# Tracing swaps in a minibinder against a DUF4256 protein

The target was a DUF4256 domain-containing protein from Micromonosporaceae.

Target sequence: MGASSWSRKVPYQADIAAALQQAREEAYQEGDCYRAEPNLRARQMSEQEYAAASVAEMREGFLAAFGEDAGDPDDGLAREEWHAAQIDVVDPDTLLASQPFSGTHSVIDMIGVADRPEGGRVAPLPDDELDRWFGTRRPDVAAVERALGEGLSGFERWHGAYVVGYDGDRPETIYFFGWSGD

Starting binder sequence: LKKKLIEILSSLMDVAEDIENEKVRQFARKLVQALRKPFFRSGGEINKEFITVKFKKLKKLLKLVKKHTDDPDKKKRISKIIDMIDDFEDEL

Predicted complex (target, then binder):
Amino acid sequence: MGASSWSRKVPYQADIAAALQQAREEAYQEGDCYRAEPNLRARQMSEQEYAAASVAEMREGFLAAFGEDAGDPDDGLAREEWHAAQIDVVDPDTLLASQPFSGTHSVIDMIGVADRPEGGRVAPLPDDELDRWFGTRRPDVAAVERALGEGLSGFERWHGAYVVGYDGDRPETIYFFGWSGD
Amino acid sequence: LKKKLIEILSSLMDVAEDIENEKVRQFARKLVQALRKPFFRSGGEINKEFITVKFKKLKKLLKLVKKHTDDPDKKKRISKIIDMIDDFEDEL
């Protein structure tokens, strides 16, 4: 299958969006993400040259699979690949932009926060899930880390979740987690 | 509407993963991932023209895969996904 789970933690702060960006930056700096090989071929060709070469390669596979029904494969994806290959990767956002067809299999795939589950964003684990996993809405950090080790994975494919881990009554750590569908 | 698109995309990834020909499989995966781009990377609204063009190409590919597979369960899943896409497009 193409899906993989991921998690990342940062110290608690009230601004969840800022915490998410910190987690994304740390993941980038530490290489806690999938980073594809640079597409040097695309950097050495014009967009038109790259698209034509890519379609030619795909035509062989399409002929093998579909015979005379094959037709010409569309070149739009190859053109998107070419544009992505021109991006200078310097931060989480440019890394994600440079890999439009694989993502990063990490918190870097999450571009923002939402109140409820939404693709490409992290949302708080709902109260009924907190009750189900932890028996409390204020789990301590050890409980959250145990749950992540036991398969807590959040929502649907391409969604992220977060949970705050506590030290007594004091929020201590934010855990971001999810799984990619790539 | 966004929820329906996610259901369609998730079902499409499952079908794409089962395509035996490597070149066709990679093309299908990339086409599906291009469809999610408005939600996940730009944060934008659903663009009707963009989605319609991509779904047309995707349905054409799905029909080819359906015609050239012997697996009746796969044919059924592909037919269901095409119906879901048609229903989604009717709501745009």

All structures and binding outcomes described here were computed predictions, not experimental measurements.

## Design 1

Q33I + R36M + S42Y ranked better than the starting binder and became the current lead. In helix 2, I33 stayed against target F101 and traded a hydrogen bond to target D182 for packing. M36 lay against target W158, as arginine had, while Y42 in the following loop grazed target I111. Binder K37 and F40 gained hydrogen bonds to the target backbone at P100 and G120, respectively. Nonpolar side chains plausibly suited the aromatic surfaces, but no single swap could be credited.

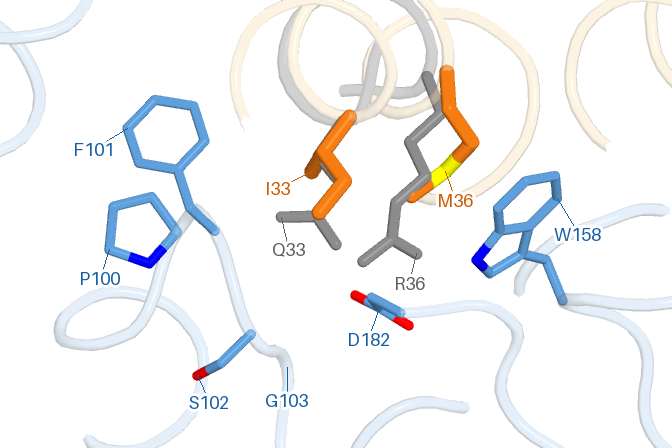
Q33I and R36M near target F101, W158 and D182, with old side chains gray, new ones orange and target residues blue. Each close-up shows one of several predicted models, with close polar atoms joined by dashes; only those that persist from model to model count as bonds in the text.

## Design 2

With F27I + R41K + K54N, predicted binding was weaker than for the current lead. In helix 2, I27 kept target M58 and F62 but no longer reached L77, and K41 lost contact with target L96 and a salt bridge to D182. In helix 3, N54 gave up a salt bridge to target D74. Lysine apparently could not reproduce the contacts of arginine's longer, branched side chain.

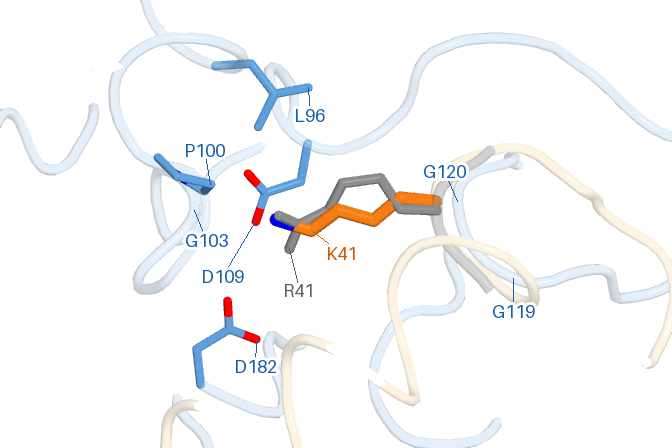
R41K beside target L96, D109 and D182.

## Design 3

I33R + L64I ranked far worse. R33 formed a salt bridge with target D182, but its helix 2 neighbours R29 and R41 lost their bonds to that residue, suggesting that the arginines competed for one partner. In helix 3, I64 retained target F62 and F66 but lost E68.

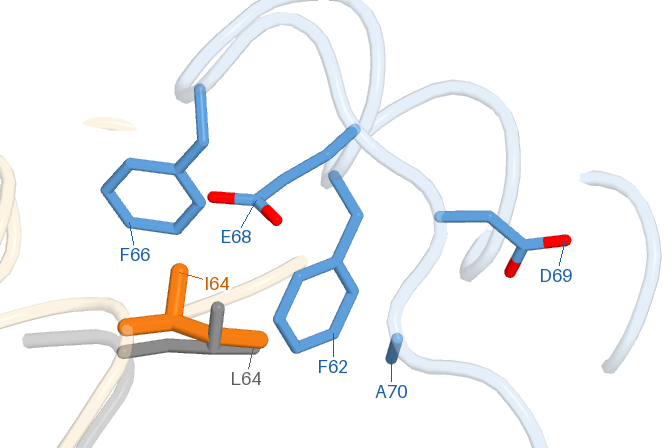
L64I near target F62, F66 and E68.

## Design 4

F27Y + L31N increased predicted affinity, and both helix 2 swaps were carried forward. Y27 still rested against target M58 and F62, exchanging contact with L77 for a hydrogen bond to D72. N31 only brushed target L77, which binder K30 now contacted. Tyrosine's ring and hydroxyl may have suited a hydrophobic patch with an acidic rim, although neither swap was tested alone.

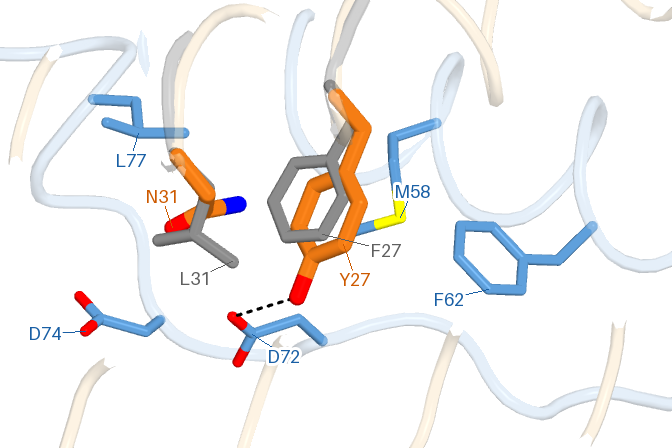
F27Y and L31N among target M58, F62, D72 and L77.

## Design 5

S10N + R41V was expected to be a weaker binder than the new lead. In helix 1, N10 hydrogen-bonded to target E156 instead of R157, while binder L9 and M13 lost contact with target W158. V41 kept target L96 but, being uncharged, could not form the salt bridge to D182. Either disruption could have mattered.

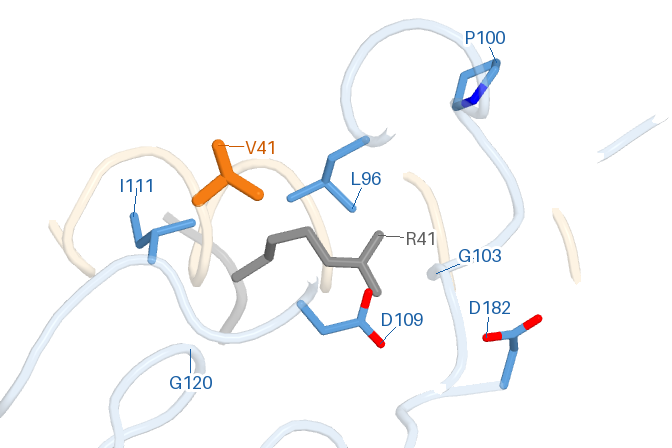
R41V with target L96, D109 and D182.

## Design 6

K30N + K37I, both in helix 2, ranked worse. N30 stayed against target L77 and F101 but lost the salt bridge to E81. I37 still touched target P100, without the former hydrogen bond to its backbone or the salt bridge to target E80. Removing both positive charges probably left this acidic stretch poorly matched.

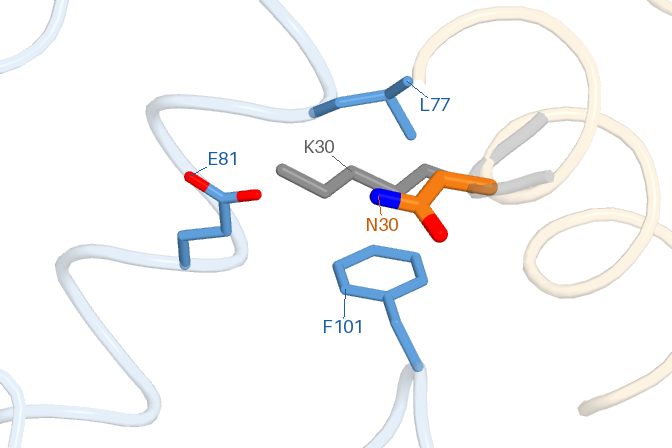
K30N beside target L77, E81 and F101.

## Design 7

For S10N + K30G, predicted affinity decreased. N10 again bonded to target E156 in place of R157. G30 lost the salt bridge to target E81 and scarcely reached L77 and F101. Glycine offered no side chain to cover that surface and may also have loosened the helix.

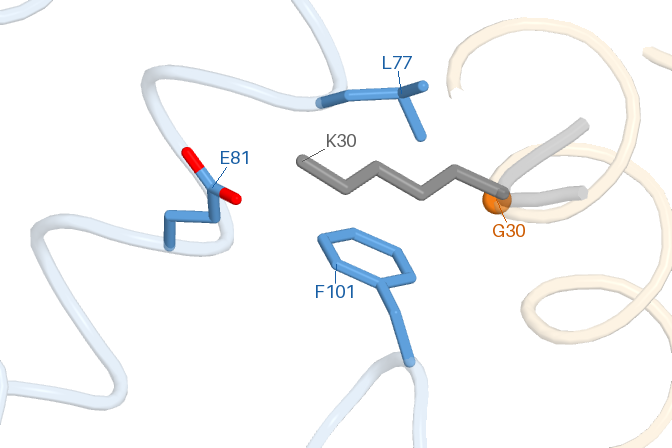
K30G opposite target L77, E81 and F101.

## Design 8

D14E + Y27Q gave weaker predicted binding. In helix 1, E14 lost the salt bridge to target R157 despite keeping its charge, suggesting that side-chain length mattered. Q27 retained target M58 but lost F62 and the hydrogen bond to D72. The costs of the two swaps could not be separated.

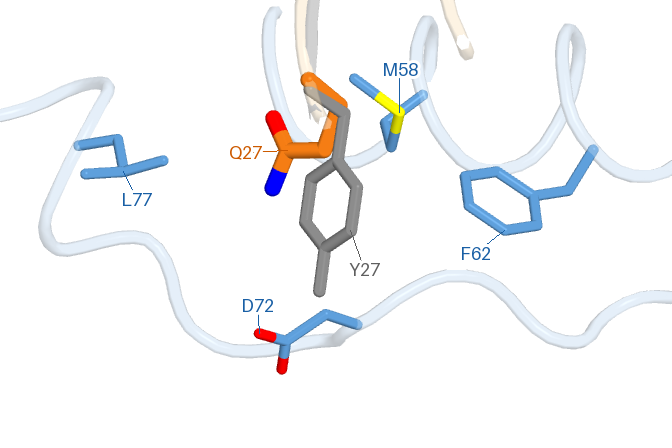
Y27Q near target M58, F62 and D72.

## Design 9

V24Y + K37V sharply decreased predicted affinity. In helix 2, V24 had nestled against target G61, F62 and F66, whereas tyrosine met A65 and F66, perhaps being too bulky for the original spot. V37 lost the bonds to target E80 and the P100 backbone, as isoleucine had in design 6.

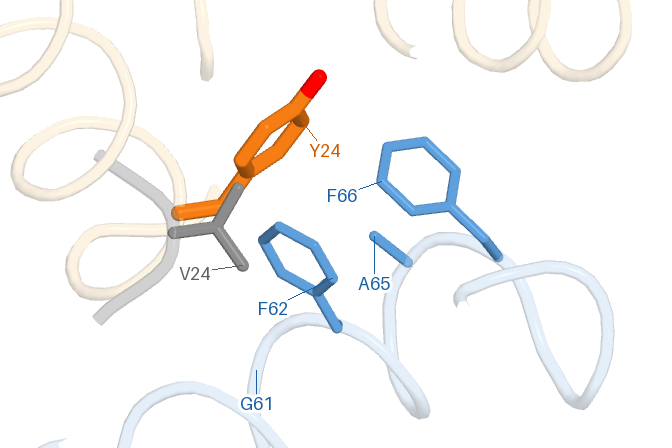
V24Y among target G61, F62, A65 and F66.

## Design 10

S10D + R41V ranked worse than the current lead. D10 gained a salt bridge to target R157 but lost serine's backbone hydrogen bond. As in design 5, V41 lacked the bridge to target D182, and binder L9 and M13 came away from target W158. The new charge pair apparently did not make up for these losses.

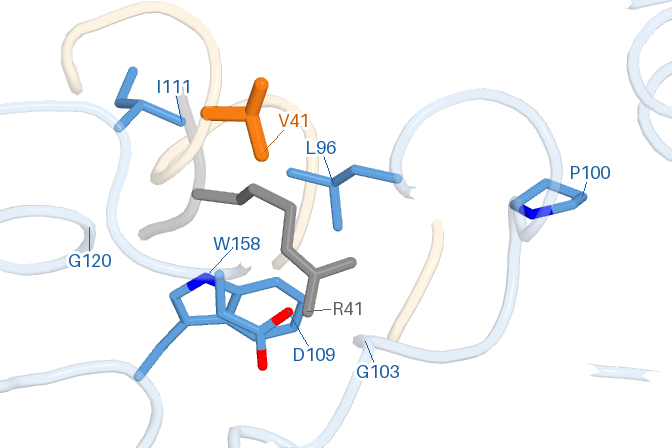
R41V near target L96, D109 and W158.

## Design 11

With S10A + Y42S, predicted binding was weaker. A10 still touched target R157 but no longer hydrogen-bonded to it, and restoring serine in the loop removed contact with target I111. Nearby, binder F40 and R41 lost their bonds to target G120 and D182, so the tyrosine may have helped position the end of helix 2.

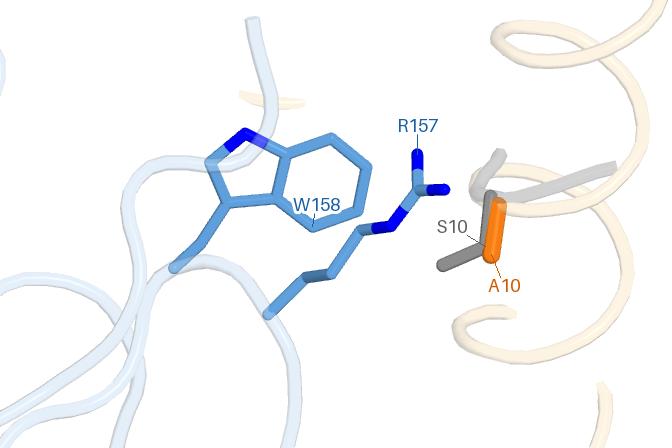
S10A beside target R157 and W158.

## Design 12

K30L + I33K + F40H, all in helix 2, ranked far worse. L30 lost the salt bridge to target E81, and K33 kept target F101 but not D182. H40 left target G119 and G120 for W158, while several helix 1 contacts disappeared. As in design 3, a positive charge at binder position 33 accompanied a large setback, though other swaps clouded both comparisons.

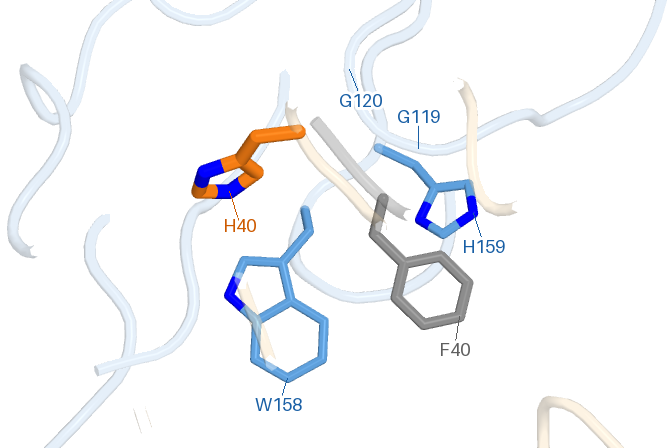
F40H with target G119, G120, W158 and H159.

## Design 13

D14M + K37E + V65Y was expected to be a much weaker binder. M14 lost the salt bridge to target R157, and binder S10 lost its hold on that arginine too. E37 gave up the bonds to target E80 and the P100 backbone, and its negative charge was probably repelled by E80. In helix 3, Y65 only skimmed target F66, where valine had fitted closely.

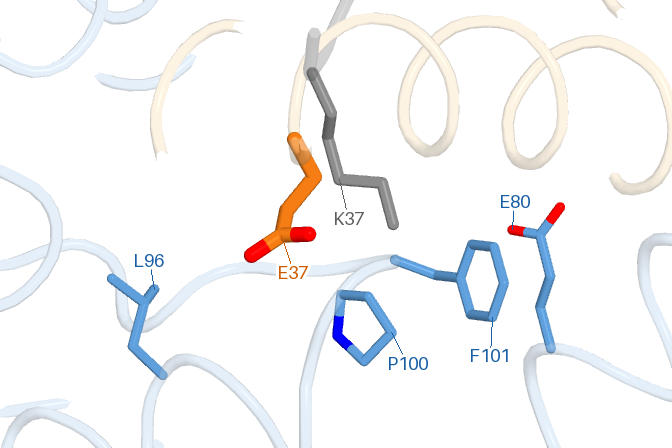
K37E near target E80, P100 and F101.

## Design 14

I6L + E17D + Y27A ranked about the same, and the current lead stayed. In helix 1, L6 added contact with target W158, while D17, like the glutamate before it, hardly touched the target. A27 lost the hydrogen bond to target D72 yet kept M58 and F62. Either the ring was dispensable or another swap offset its removal; the contacts did not settle which.

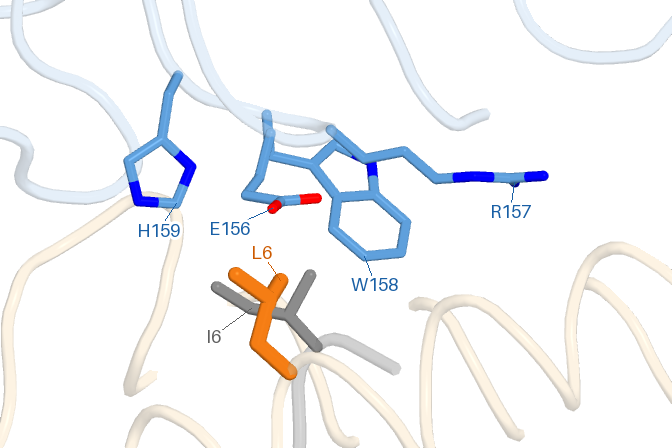
I6L beside target E156, W158 and H159.

## Design 15

K30N + A34S gave stronger predicted binding and became the current lead. N30 again kept target L77 and F101 while losing the bridge to E81. One helical turn along, S34 hydrogen-bonded to target E80, which alanine's methyl group could not do. K30N had also appeared in design 6, so the opposite outcomes pointed to its partners: adding S34, keeping K37, or both.

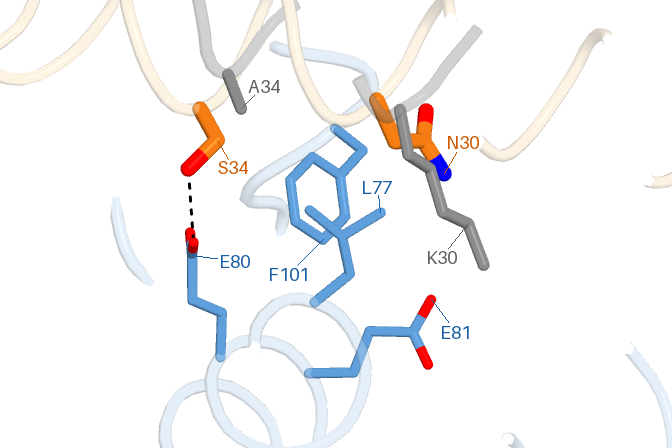
K30N and A34S facing target L77, E80, E81 and F101.

## Design 16

S10N + R29F + L61M, one swap in each of helices 1 to 3, ranked worse than the new lead. N10 lost the hydrogen bond to target R157. F29 could not replace arginine's hydrogen bonds to the target backbone at F101 and D182. M61, though still hydrophobic, lost steady contact with target F62 and F66, suggesting that leucine's shape mattered.

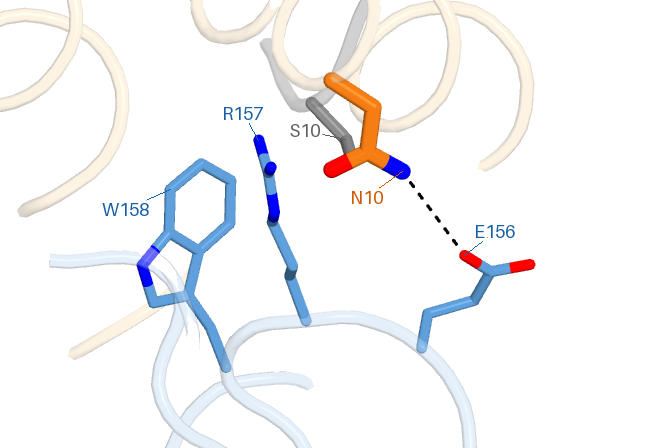
S10N near target E156, R157 and W158.

## Design 17

M13K + R29V greatly decreased predicted affinity. In helix 1, M13 had lain against target R157 and W158. Lysine touched target D182 instead and put a positive charge close to R157, probably causing repulsion. V29 lost the hydrogen bonds to the target backbone, as phenylalanine had.

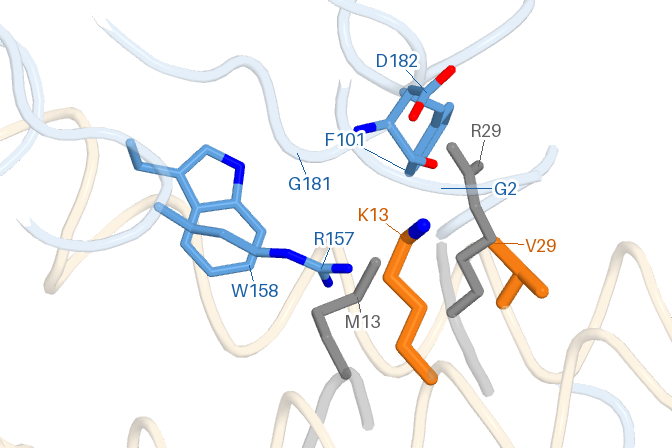
M13K and R29V with target F101, R157, W158 and D182.

## The final design

Design 15 was the best overall and ranked far better than the start, with a confidently predicted interface. It carried F27Y + K30N + L31N + Q33I + A34S + R36M + S42Y, accumulated from designs 1, 4 and 15.

Final binder sequence: LKKKLIEILSSLMDVAEDIENEKVRQYARNNVISLMKPFFRYGGEINKEFITVKFKKLKKLLKLVKKHTDDPDKKKRISKIIDMIDDFEDEL

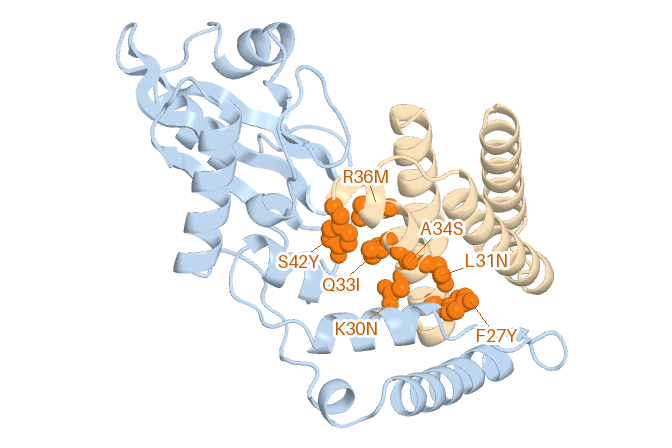
The final complex, with the target pale blue, the binder pale orange and side chains that differ from the start as orange spheres.

## What this target wanted from a binder

Because swaps always came in groups, the preferences at individual positions remained inferences. Around target R157 and W158, the predictions favored hydrophobic residues at binder positions 6, 9, 13 and 36, a small hydrogen-bonding serine at 10 and a short acid at 14. Every design that replaced S10 or D14 ranked worse.

On the target's F62 and F66 patch, they favored keeping the binder's aliphatic V24, L61, L64 and V65. Tyrosine served well at neighbouring position 27, although alanine was tolerated in one combination.

Along helix 2, they favored nonpolar I33 against target F101, F40 beside target G119, and well-placed polar groups: R29 bonding to the target backbone, S34 and K37 engaging target E80, and R41 bridging to target D109 and D182. The salt bridge to target E81 could be given up in a design with S34 and K37.

The predictions disfavored designs with a positive charge at binder position 13 or 33, tyrosine at 24 or 65, glycine at 30, or any tested replacement of R29, K37 or R41. Even the charge-preserving D14E and R41K lost their salt bridges, so reach and shape appeared to matter alongside charge.